Computational design of a minibinder against a Pvc16 N-terminal domain-containing protein

The target is the Pvc16 N-terminal domain-containing protein from Sorangium cellulosum.

Target sequence: MADAHAIFETSRALQRLLQEELSVLPISASQIRVESLDLLPDPVPPPRITIFLFNLQENPYLMNQPPVTRARPAGQAEIVQPPLAIDLDYMICAWAATADEEQQLLGDVLRVLNDAPTIAAPQLGPAWERGEAVELALVNLPIEEQVRLWSAFGFKRFKLALYYRARSVPIASRRATREPLVRERRVAVEVK

Starting binder sequence: SRREEAIRLVREAAEQDDLDELLRIVDEVAEEGGGSEDAKRLVALLVHVFVNALADAEEARRRS

Co-folded model of the target and the binder:
Amino acid sequence: MADAHAIFETSRALQRLLQEELSVLPISASQIRVESLDLLPDPVPPPRITIFLFNLQENPYLMNQPPVTRARPAGQAEIVQPPLAIDLDYMICAWAATADEEQQLLGDVLRVLNDAPTIAAPQLGPAWERGEAVELALVNLPIEEQVRLWSAFGFKRFKLALYYRARSVPIASRRATREPLVRERRVAVEVK
Amino acid sequence: SRREEAIRLVREAAEQDDLDELLRIVDEVAEEGGGSEDAKRLVALLVHVFVNALADAEEARRRS
């Protein structure tokens, strides 16, 4: 089951990341939006950057790790659950008056995201500990999958877009930080 | 439909800036779907509806 809280925080953080780069992006903060293709305004008012989460995947490597117990100074103990290991796949589109302007805006987005491949905990929210992050990677989505996505959401033709995978860094410390320490538990640990 | 009802409830939650209500609705959808791909896609859609509605509320405040 996907952690809806982490999905929300990641989507908002990606929006905010672009909203903080308005000196590079020729667009206003209110025009950078997390939107489903299904629910876009008709017509889409230019200019706009749309951020669309279209897929959730479990990361088998992180999901196979057992919980760990972490000792702390002063006799504290912490039960750390396995990291919530999901990959979030985003489609980022630019909407502008001309195709050339759309391509330029997408190129600007690409530069911004390549310069910021990690969304750190302060940008994700107060429940995230320092050291927790989301990592962004550009994905080469095959053309047939792009066509399938656009058709699935009612568009008659596909549009040039950037596809990014966001990999959530573990949030297990967030749960552990919120619980009072009252006991210690031993678990088998396999470390990579 | 269930999809349309969930979207309405999430929009209402967004009007009240009620993240806890979003999370409750999403958890129900995920449990009902048992981890299916359709359930995962609906969860993603509901998160988009909520975040988009928050952006609309921020835009409305700026115009006033």

Both the complexes and the binding outcomes described here were computed from models, and none of it was measured in the laboratory.

The first round tried p.Asp20Glu on the binder's second helix, and it scored level with the starting design, which therefore stayed as the current lead. Asp20 had no steady contact with the target, and neither did the glutamate. The change kept the negative charge and only lengthened the side chain, which probably explains why so little happened. Elsewhere, the binder's Val43 picked up a contact with the target's Met1, with no visible benefit.

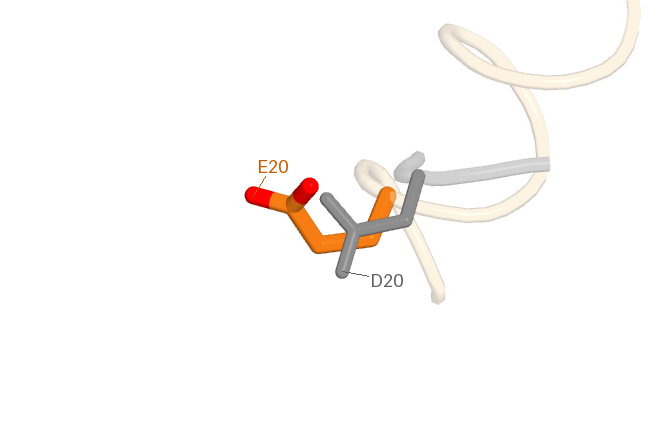
Close-up of p.Asp20Glu, with the old side chain in gray and the new one in orange; no target residue, which would be blue, is close enough to be drawn. Only one of the repeated predictions is pictured each time, with dashes for its possible hydrogen bonds; the description keeps to bonds found in a majority of the models.

Next came p.Glu59Tyr, toward the end of the third helix. It ranked lower than the current lead and was dropped. Glu59 had made no steady contact with the target, and the model could not place the tyrosine with any certainty. A charged side chain had been traded for a large aromatic one that found no dependable partner, but the contacts do not say why that should cost predicted affinity.

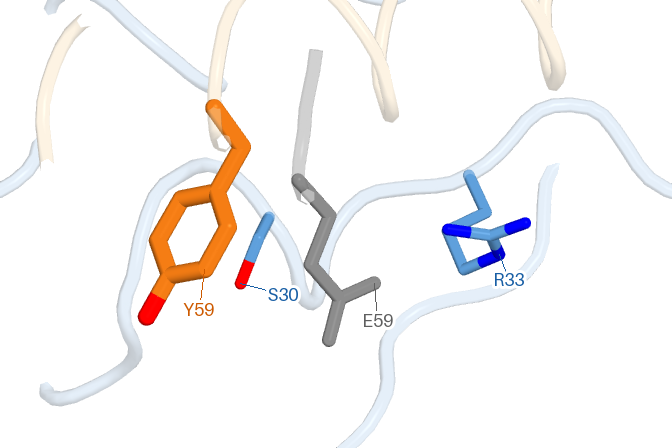
Close-up of p.Glu59Tyr, with the target's Ser30 and Arg33.

The third round changed another acid on helix 3, p.Asp56Asn. The prediction put it about even with the current lead, so the aspartate was kept. Asp56 formed a salt bridge with the target's Arg33; the asparagine, which carries no charge, formed a hydrogen bond to the same arginine. That remaining polar contact may have been enough to offset the lost charge pairing.

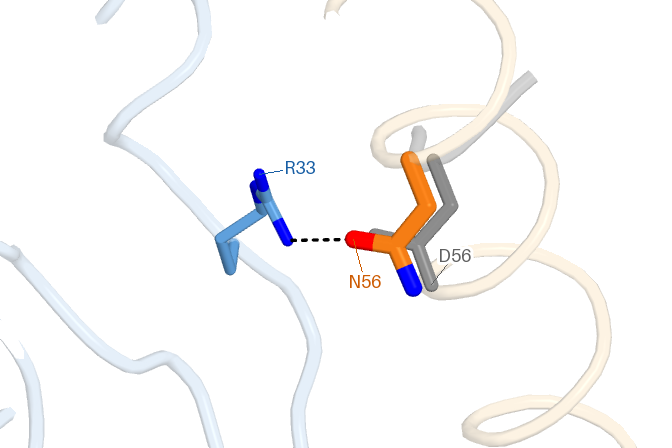
Close-up of p.Asp56Asn, with the target's Arg33.

Two helix 3 positions changed together in the following round, p.His48Ile + p.Leu54Asp. The pair came out behind in the prediction, and neither change was retained. His48 had rested against the target's Val34, Glu35, Phe52 and Leu53, and its side chain hydrogen-bonded to the backbone of Leu53. Leu54 had packed on Phe8. Neither replacement was placed confidently. Isoleucine cannot make a side-chain hydrogen bond, and aspartate is a poor match for an aromatic ring, but this round cannot say which change did the harm.

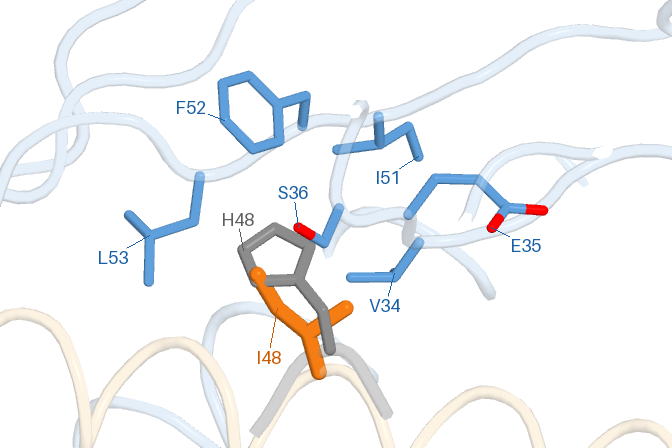
Close-up of p.His48Ile, with the target's Val34, Glu35, Ser36, Ile51, Phe52 and Leu53.

Position 54 was then changed alone, as p.Leu54Tyr. It scored about the same as the current lead, and the leucine stayed. The leucine's contact was with the target's Phe8, and the model was unsure where the tyrosine would sit. Since tyrosine is itself aromatic and largely nonpolar, it may still suit the neighborhood of a phenylalanine, although the uncertain placement leaves that open.

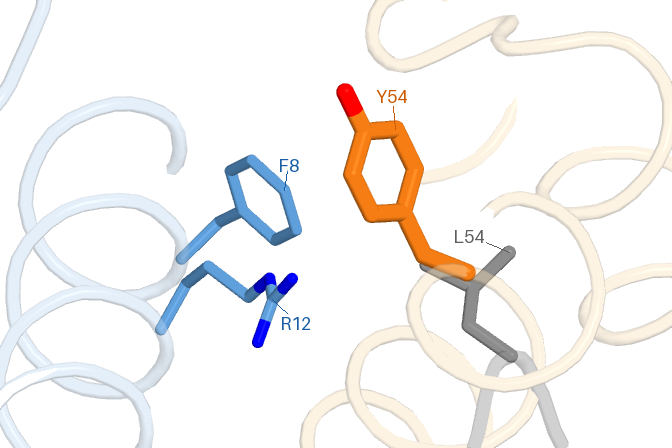
Close-up of p.Leu54Tyr, with the target's Phe8 and Arg12.

On the first helix, p.Arg11Leu was also a near tie in predicted affinity, and it was not carried forward. Arg11 had only grazed the target's Leu39, and the leucine made no steady contact at all. With so little at stake on either side, a flat result is unsurprising. The binder's Glu59 gained a contact with the target's Ser30 in this model.

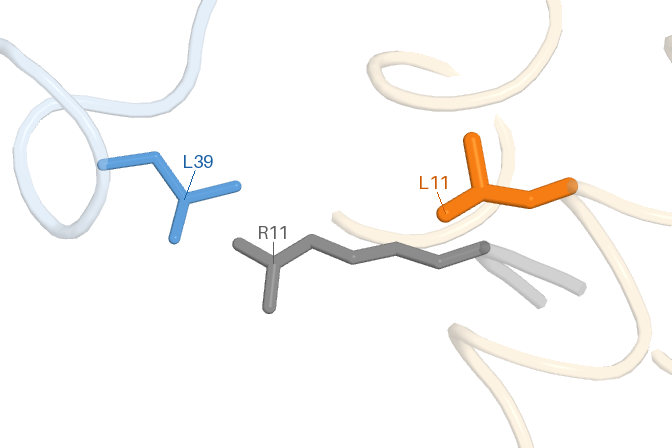
Close-up of p.Arg11Leu, with the target's Leu39.

The next round paired p.Leu23Ala on helix 2 with p.Asn52Ser on helix 3. Together they ranked higher than the current lead, and both were carried forward. Leu23 had packed on the target's Ala4 and His5, and the smaller alanine kept only a light touch on them. Asn52 had packed on Arg33, whereas Ser52 hydrogen-bonded to that arginine through both its backbone and its side chain. The binder's Asp20 also gained a hydrogen bond to His5, while Ala30 lost its contact with Met1. The new polar contacts to Arg33 may have helped, but the two changes were never separated, so neither can claim the gain.

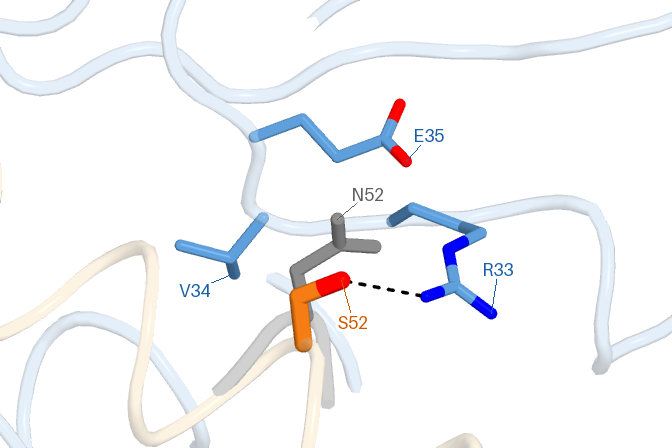
Close-up of p.Asn52Ser, with the target's Arg33, Val34 and Glu35.

Another helix 3 pair followed, p.Val47Tyr + p.Leu54Glu. Its predicted affinity was far lower, and the lead stood. Val47 had packed on the target's Ile7 and Leu54 on Phe8, both nonpolar contacts. Neither new side chain could be placed with confidence. A bulky ring and a negative charge had replaced two aliphatic side chains in a greasy area, which plausibly explains the large drop, though the share due to each is unknown.

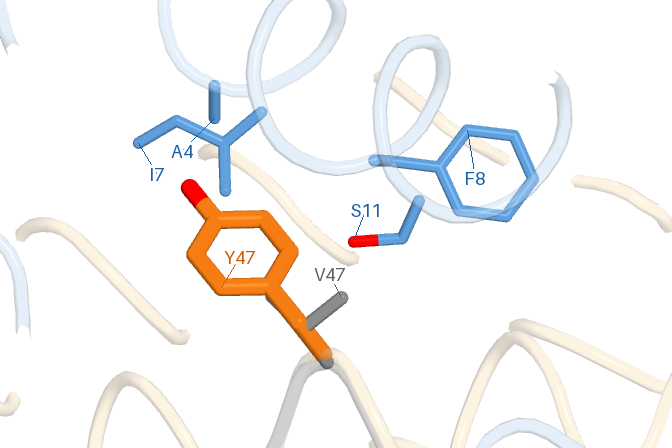
Close-up of p.Val47Tyr, with the target's Ala4, Ile7, Phe8 and Ser11.

At the start of helix 3, p.Lys40His scored below the current lead, and the lysine was kept. On paper the contacts improved: Lys40 had only brushed the target's Leu56, while the histidine packed on it and hydrogen-bonded to its backbone. The contacts therefore do not explain the result, a reminder that a fuller local picture need not mean a better predicted binder.

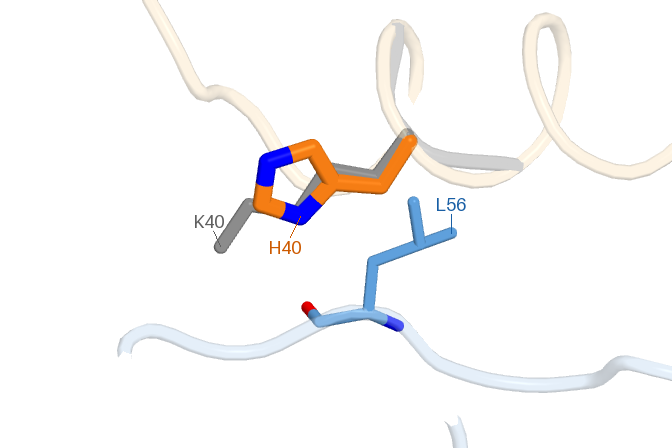
Close-up of p.Lys40His, with the target's Leu56.

Position 54 came up again as p.Leu54Asn, and this time the design came out behind in the prediction and was set aside. The leucine's packing on Phe8 shrank to a marginal touch. Asparagine is polar, so it likely gives up the nonpolar contact that leucine offers the ring. Ser52 also lost its backbone hydrogen bond to Arg33, while the binder's Leu22 gained a contact with Ala4.

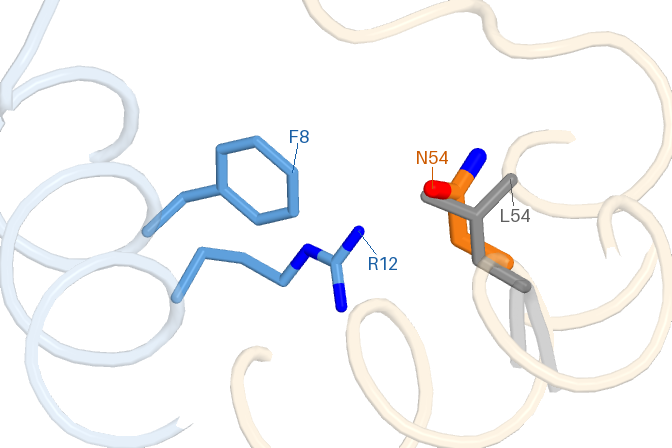
Close-up of p.Leu54Asn, with the target's Phe8 and Arg12.

Back on helix 2, p.Asp27Glu ranked higher than the current lead and became part of it. The contacts give no reason. Asp27 had barely met the target's Ala2, and Glu27 made no steady contact with anything on the target. The charge was unchanged and the side chain slightly longer, so the predicted gain is best taken as an observation without an explanation.

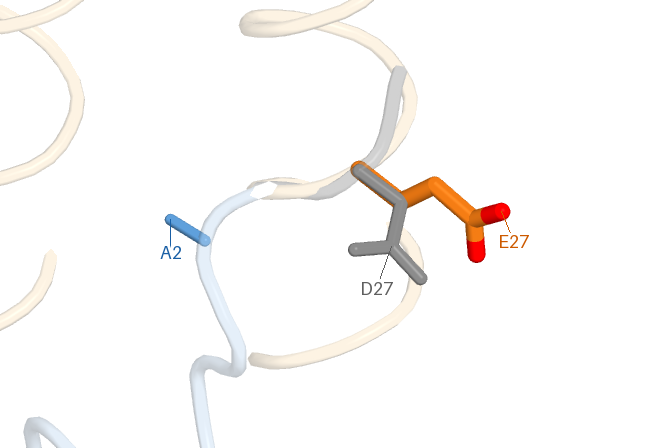
Close-up of p.Asp27Glu, with the target's Ala2.

Position 48, in the middle of helix 3, was changed next, as p.His48Asn. Predicted affinity was far higher, and the asparagine joined the lead. His48 had packed on Val34, Glu35, Ser36, Phe52 and Leu53, with its side chain hydrogen-bonded to the backbone of Leu53. Asn48 kept that hydrogen bond and all of the packing except that on Phe52. A smaller polar side chain may simply fit better here. Around it, Ser52 gained a hydrogen bond to Glu35, Ala55 a contact with Arg33 and Val43 one with Leu56, while Val51 lost its contact with Arg12.

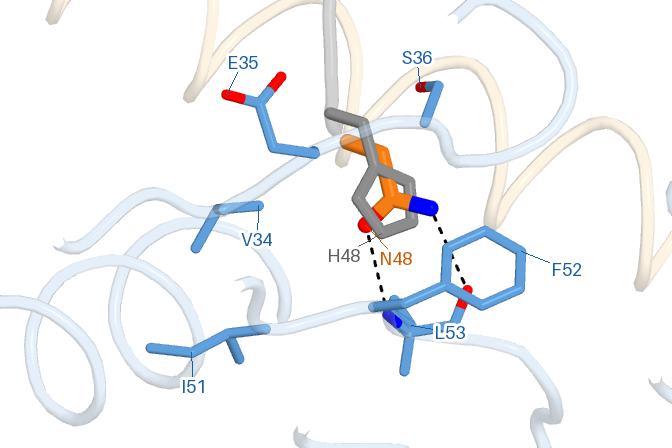
Close-up of p.His48Asn, with the target's Val34, Glu35, Ser36, Ile51, Phe52 and Leu53.

The same position was then tested with p.Asn48Leu. This design scored far below the current lead, and Asn48 remained. The leucine packed on Val34, Glu35, Ser36, Phe52 and Leu53, one more residue than the asparagine had reached, but the hydrogen bond to the backbone of Leu53 was gone. Leucine has no polar group with which to replace it, and that is the likeliest reason for the fall. Ser52's bond to Glu35 and Ala55's contact with Arg33 disappeared as well.

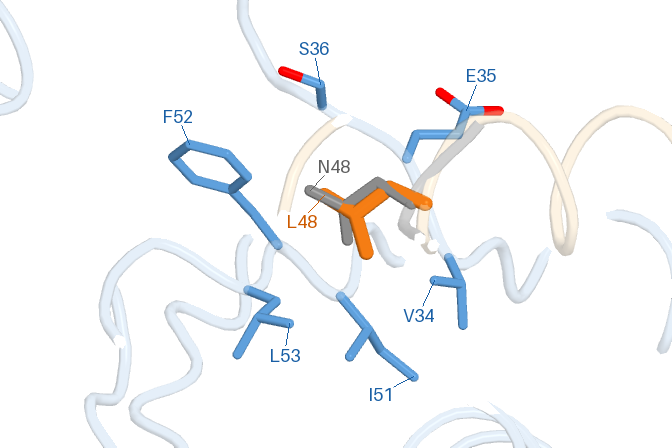
Close-up of p.Asn48Leu, with the target's Val34, Glu35, Ser36, Ile51, Phe52 and Leu53.

Further along helix 3, p.Ala55Asp came out ahead in the prediction and was carried forward. Ala55 had only packed on the target's Arg33. Asp55 kept that contact, formed a salt bridge with Arg12 and hydrogen-bonded to Gln15. A negative charge placed near two arginines is a natural fit, and probably accounts for the improvement.

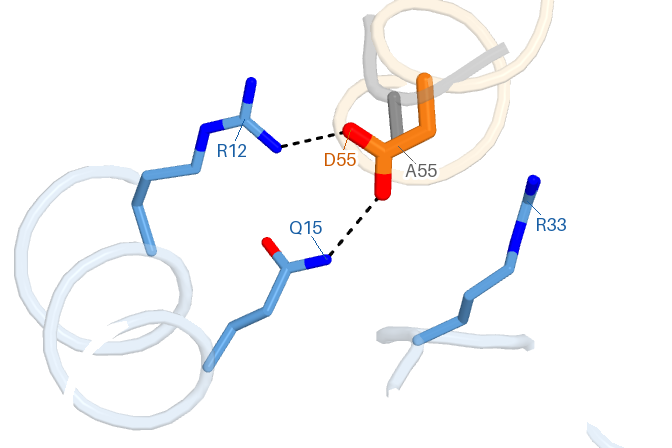
Close-up of p.Ala55Asp, with the target's Arg12, Gln15 and Arg33.

Near the beginning of helix 1, p.Arg3Lys made no real difference to the predicted ranking, and the arginine stayed. Arg3 formed a salt bridge with the target's Asp38, while Lys3 only skimmed it. The positive charge was preserved, which may be why the weaker contact cost nothing noticeable.

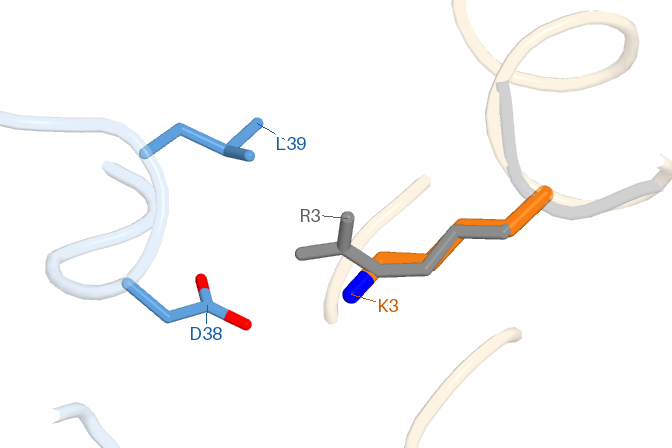
Close-up of p.Arg3Lys, with the target's Asp38 and Leu39.

Position 48 was revisited with p.Asn48Phe, which ranked far lower than the current lead and was rejected. The phenylalanine packed on Val34, Glu35, Ile51, Phe52 and Leu53, but it lost the hydrogen bond to the Leu53 backbone, and Ser52 again lost its bond to Glu35. As with leucine, broad nonpolar contact did not seem to make up for the missing polar one.

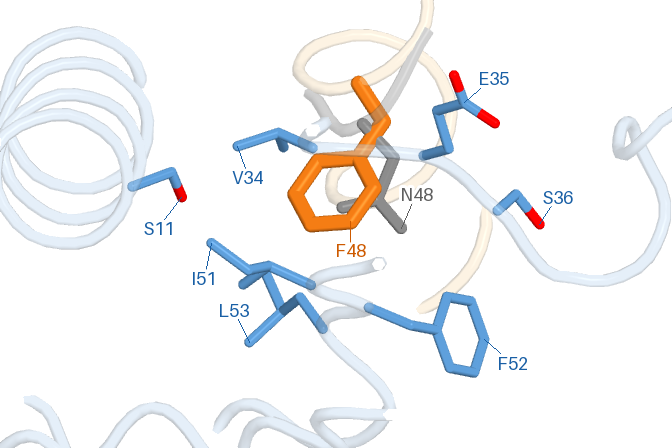
Close-up of p.Asn48Phe, with the target's Ser11, Val34, Glu35, Ser36, Ile51, Phe52 and Leu53.

Then came p.Ser52Trp, on the same helix, and its predicted affinity was lower, so Ser52 was kept. The serine's side chain had hydrogen-bonded to Arg33 and Glu35, and its backbone to Arg33. The tryptophan kept the backbone bond but merely packed on the two charged residues. Losing the side chain's polar contacts with them is a reasonable explanation.

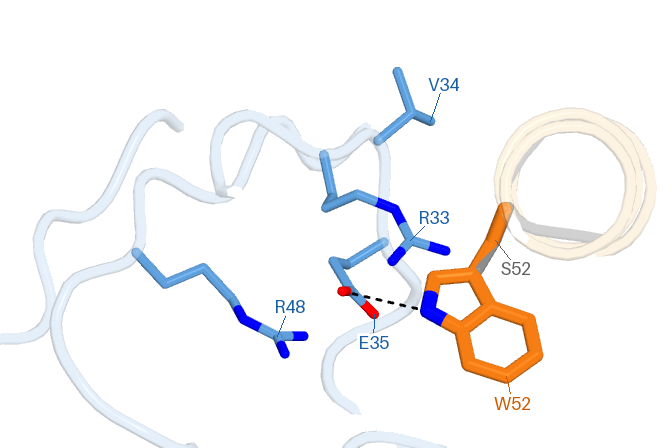
Close-up of p.Ser52Trp, with the target's Arg33, Val34, Glu35 and Arg48.

That was the last round. The best design overall was the one carrying p.Leu23Ala, p.Asn52Ser, p.Asp27Glu, p.His48Asn and p.Ala55Asp, and it ranked far above the starting design in the prediction.

Final binder sequence: SRREEAIRLVREAAEQDDLDELARIVEEVAEEGGGSEDAKRLVALLVNVFVSALDDAEEARRRS

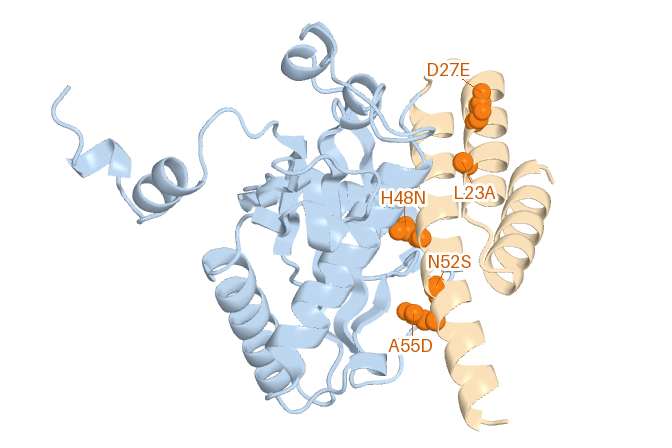
The whole final complex, with the target in pale blue, the binder in pale orange and the side chains that differ from the start as orange spheres.

For this target, the predictions favor a third helix that is polar where it meets Glu35 and the Leu53 backbone, acidic beside the arginines, and nonpolar against Ile7 and Phe8. Position 48 mattered most: asparagine ranked well above histidine, and both made the side-chain hydrogen bond to Leu53, so the bond alone does not explain asparagine's advantage. Leucine and phenylalanine lost it and fell far behind. At position 52, a small polar serine was favored over tryptophan, though its edge over asparagine was seen only alongside p.Leu23Ala.

Near Arg12 and Arg33, an acid at position 55 was favored over alanine, while at position 56 aspartate and asparagine were about equal. Position 54, facing Phe8, suits leucine, with tyrosine comparable and asparagine worse. Acids there, and tyrosine at 47, appeared only in pairs that did poorly, so they are best avoided with some doubt attached. Position 3 accepted either positively charged residue opposite Asp38. Lysine at 40 and glutamate at 59 were preferred to the alternatives tried, and glutamate at 27 to aspartate, for reasons the contacts do not reveal. Leu19, Val26, Leu45, Phe50 and Val51 also line the modeled interface, but they were never varied, so their importance remains untested.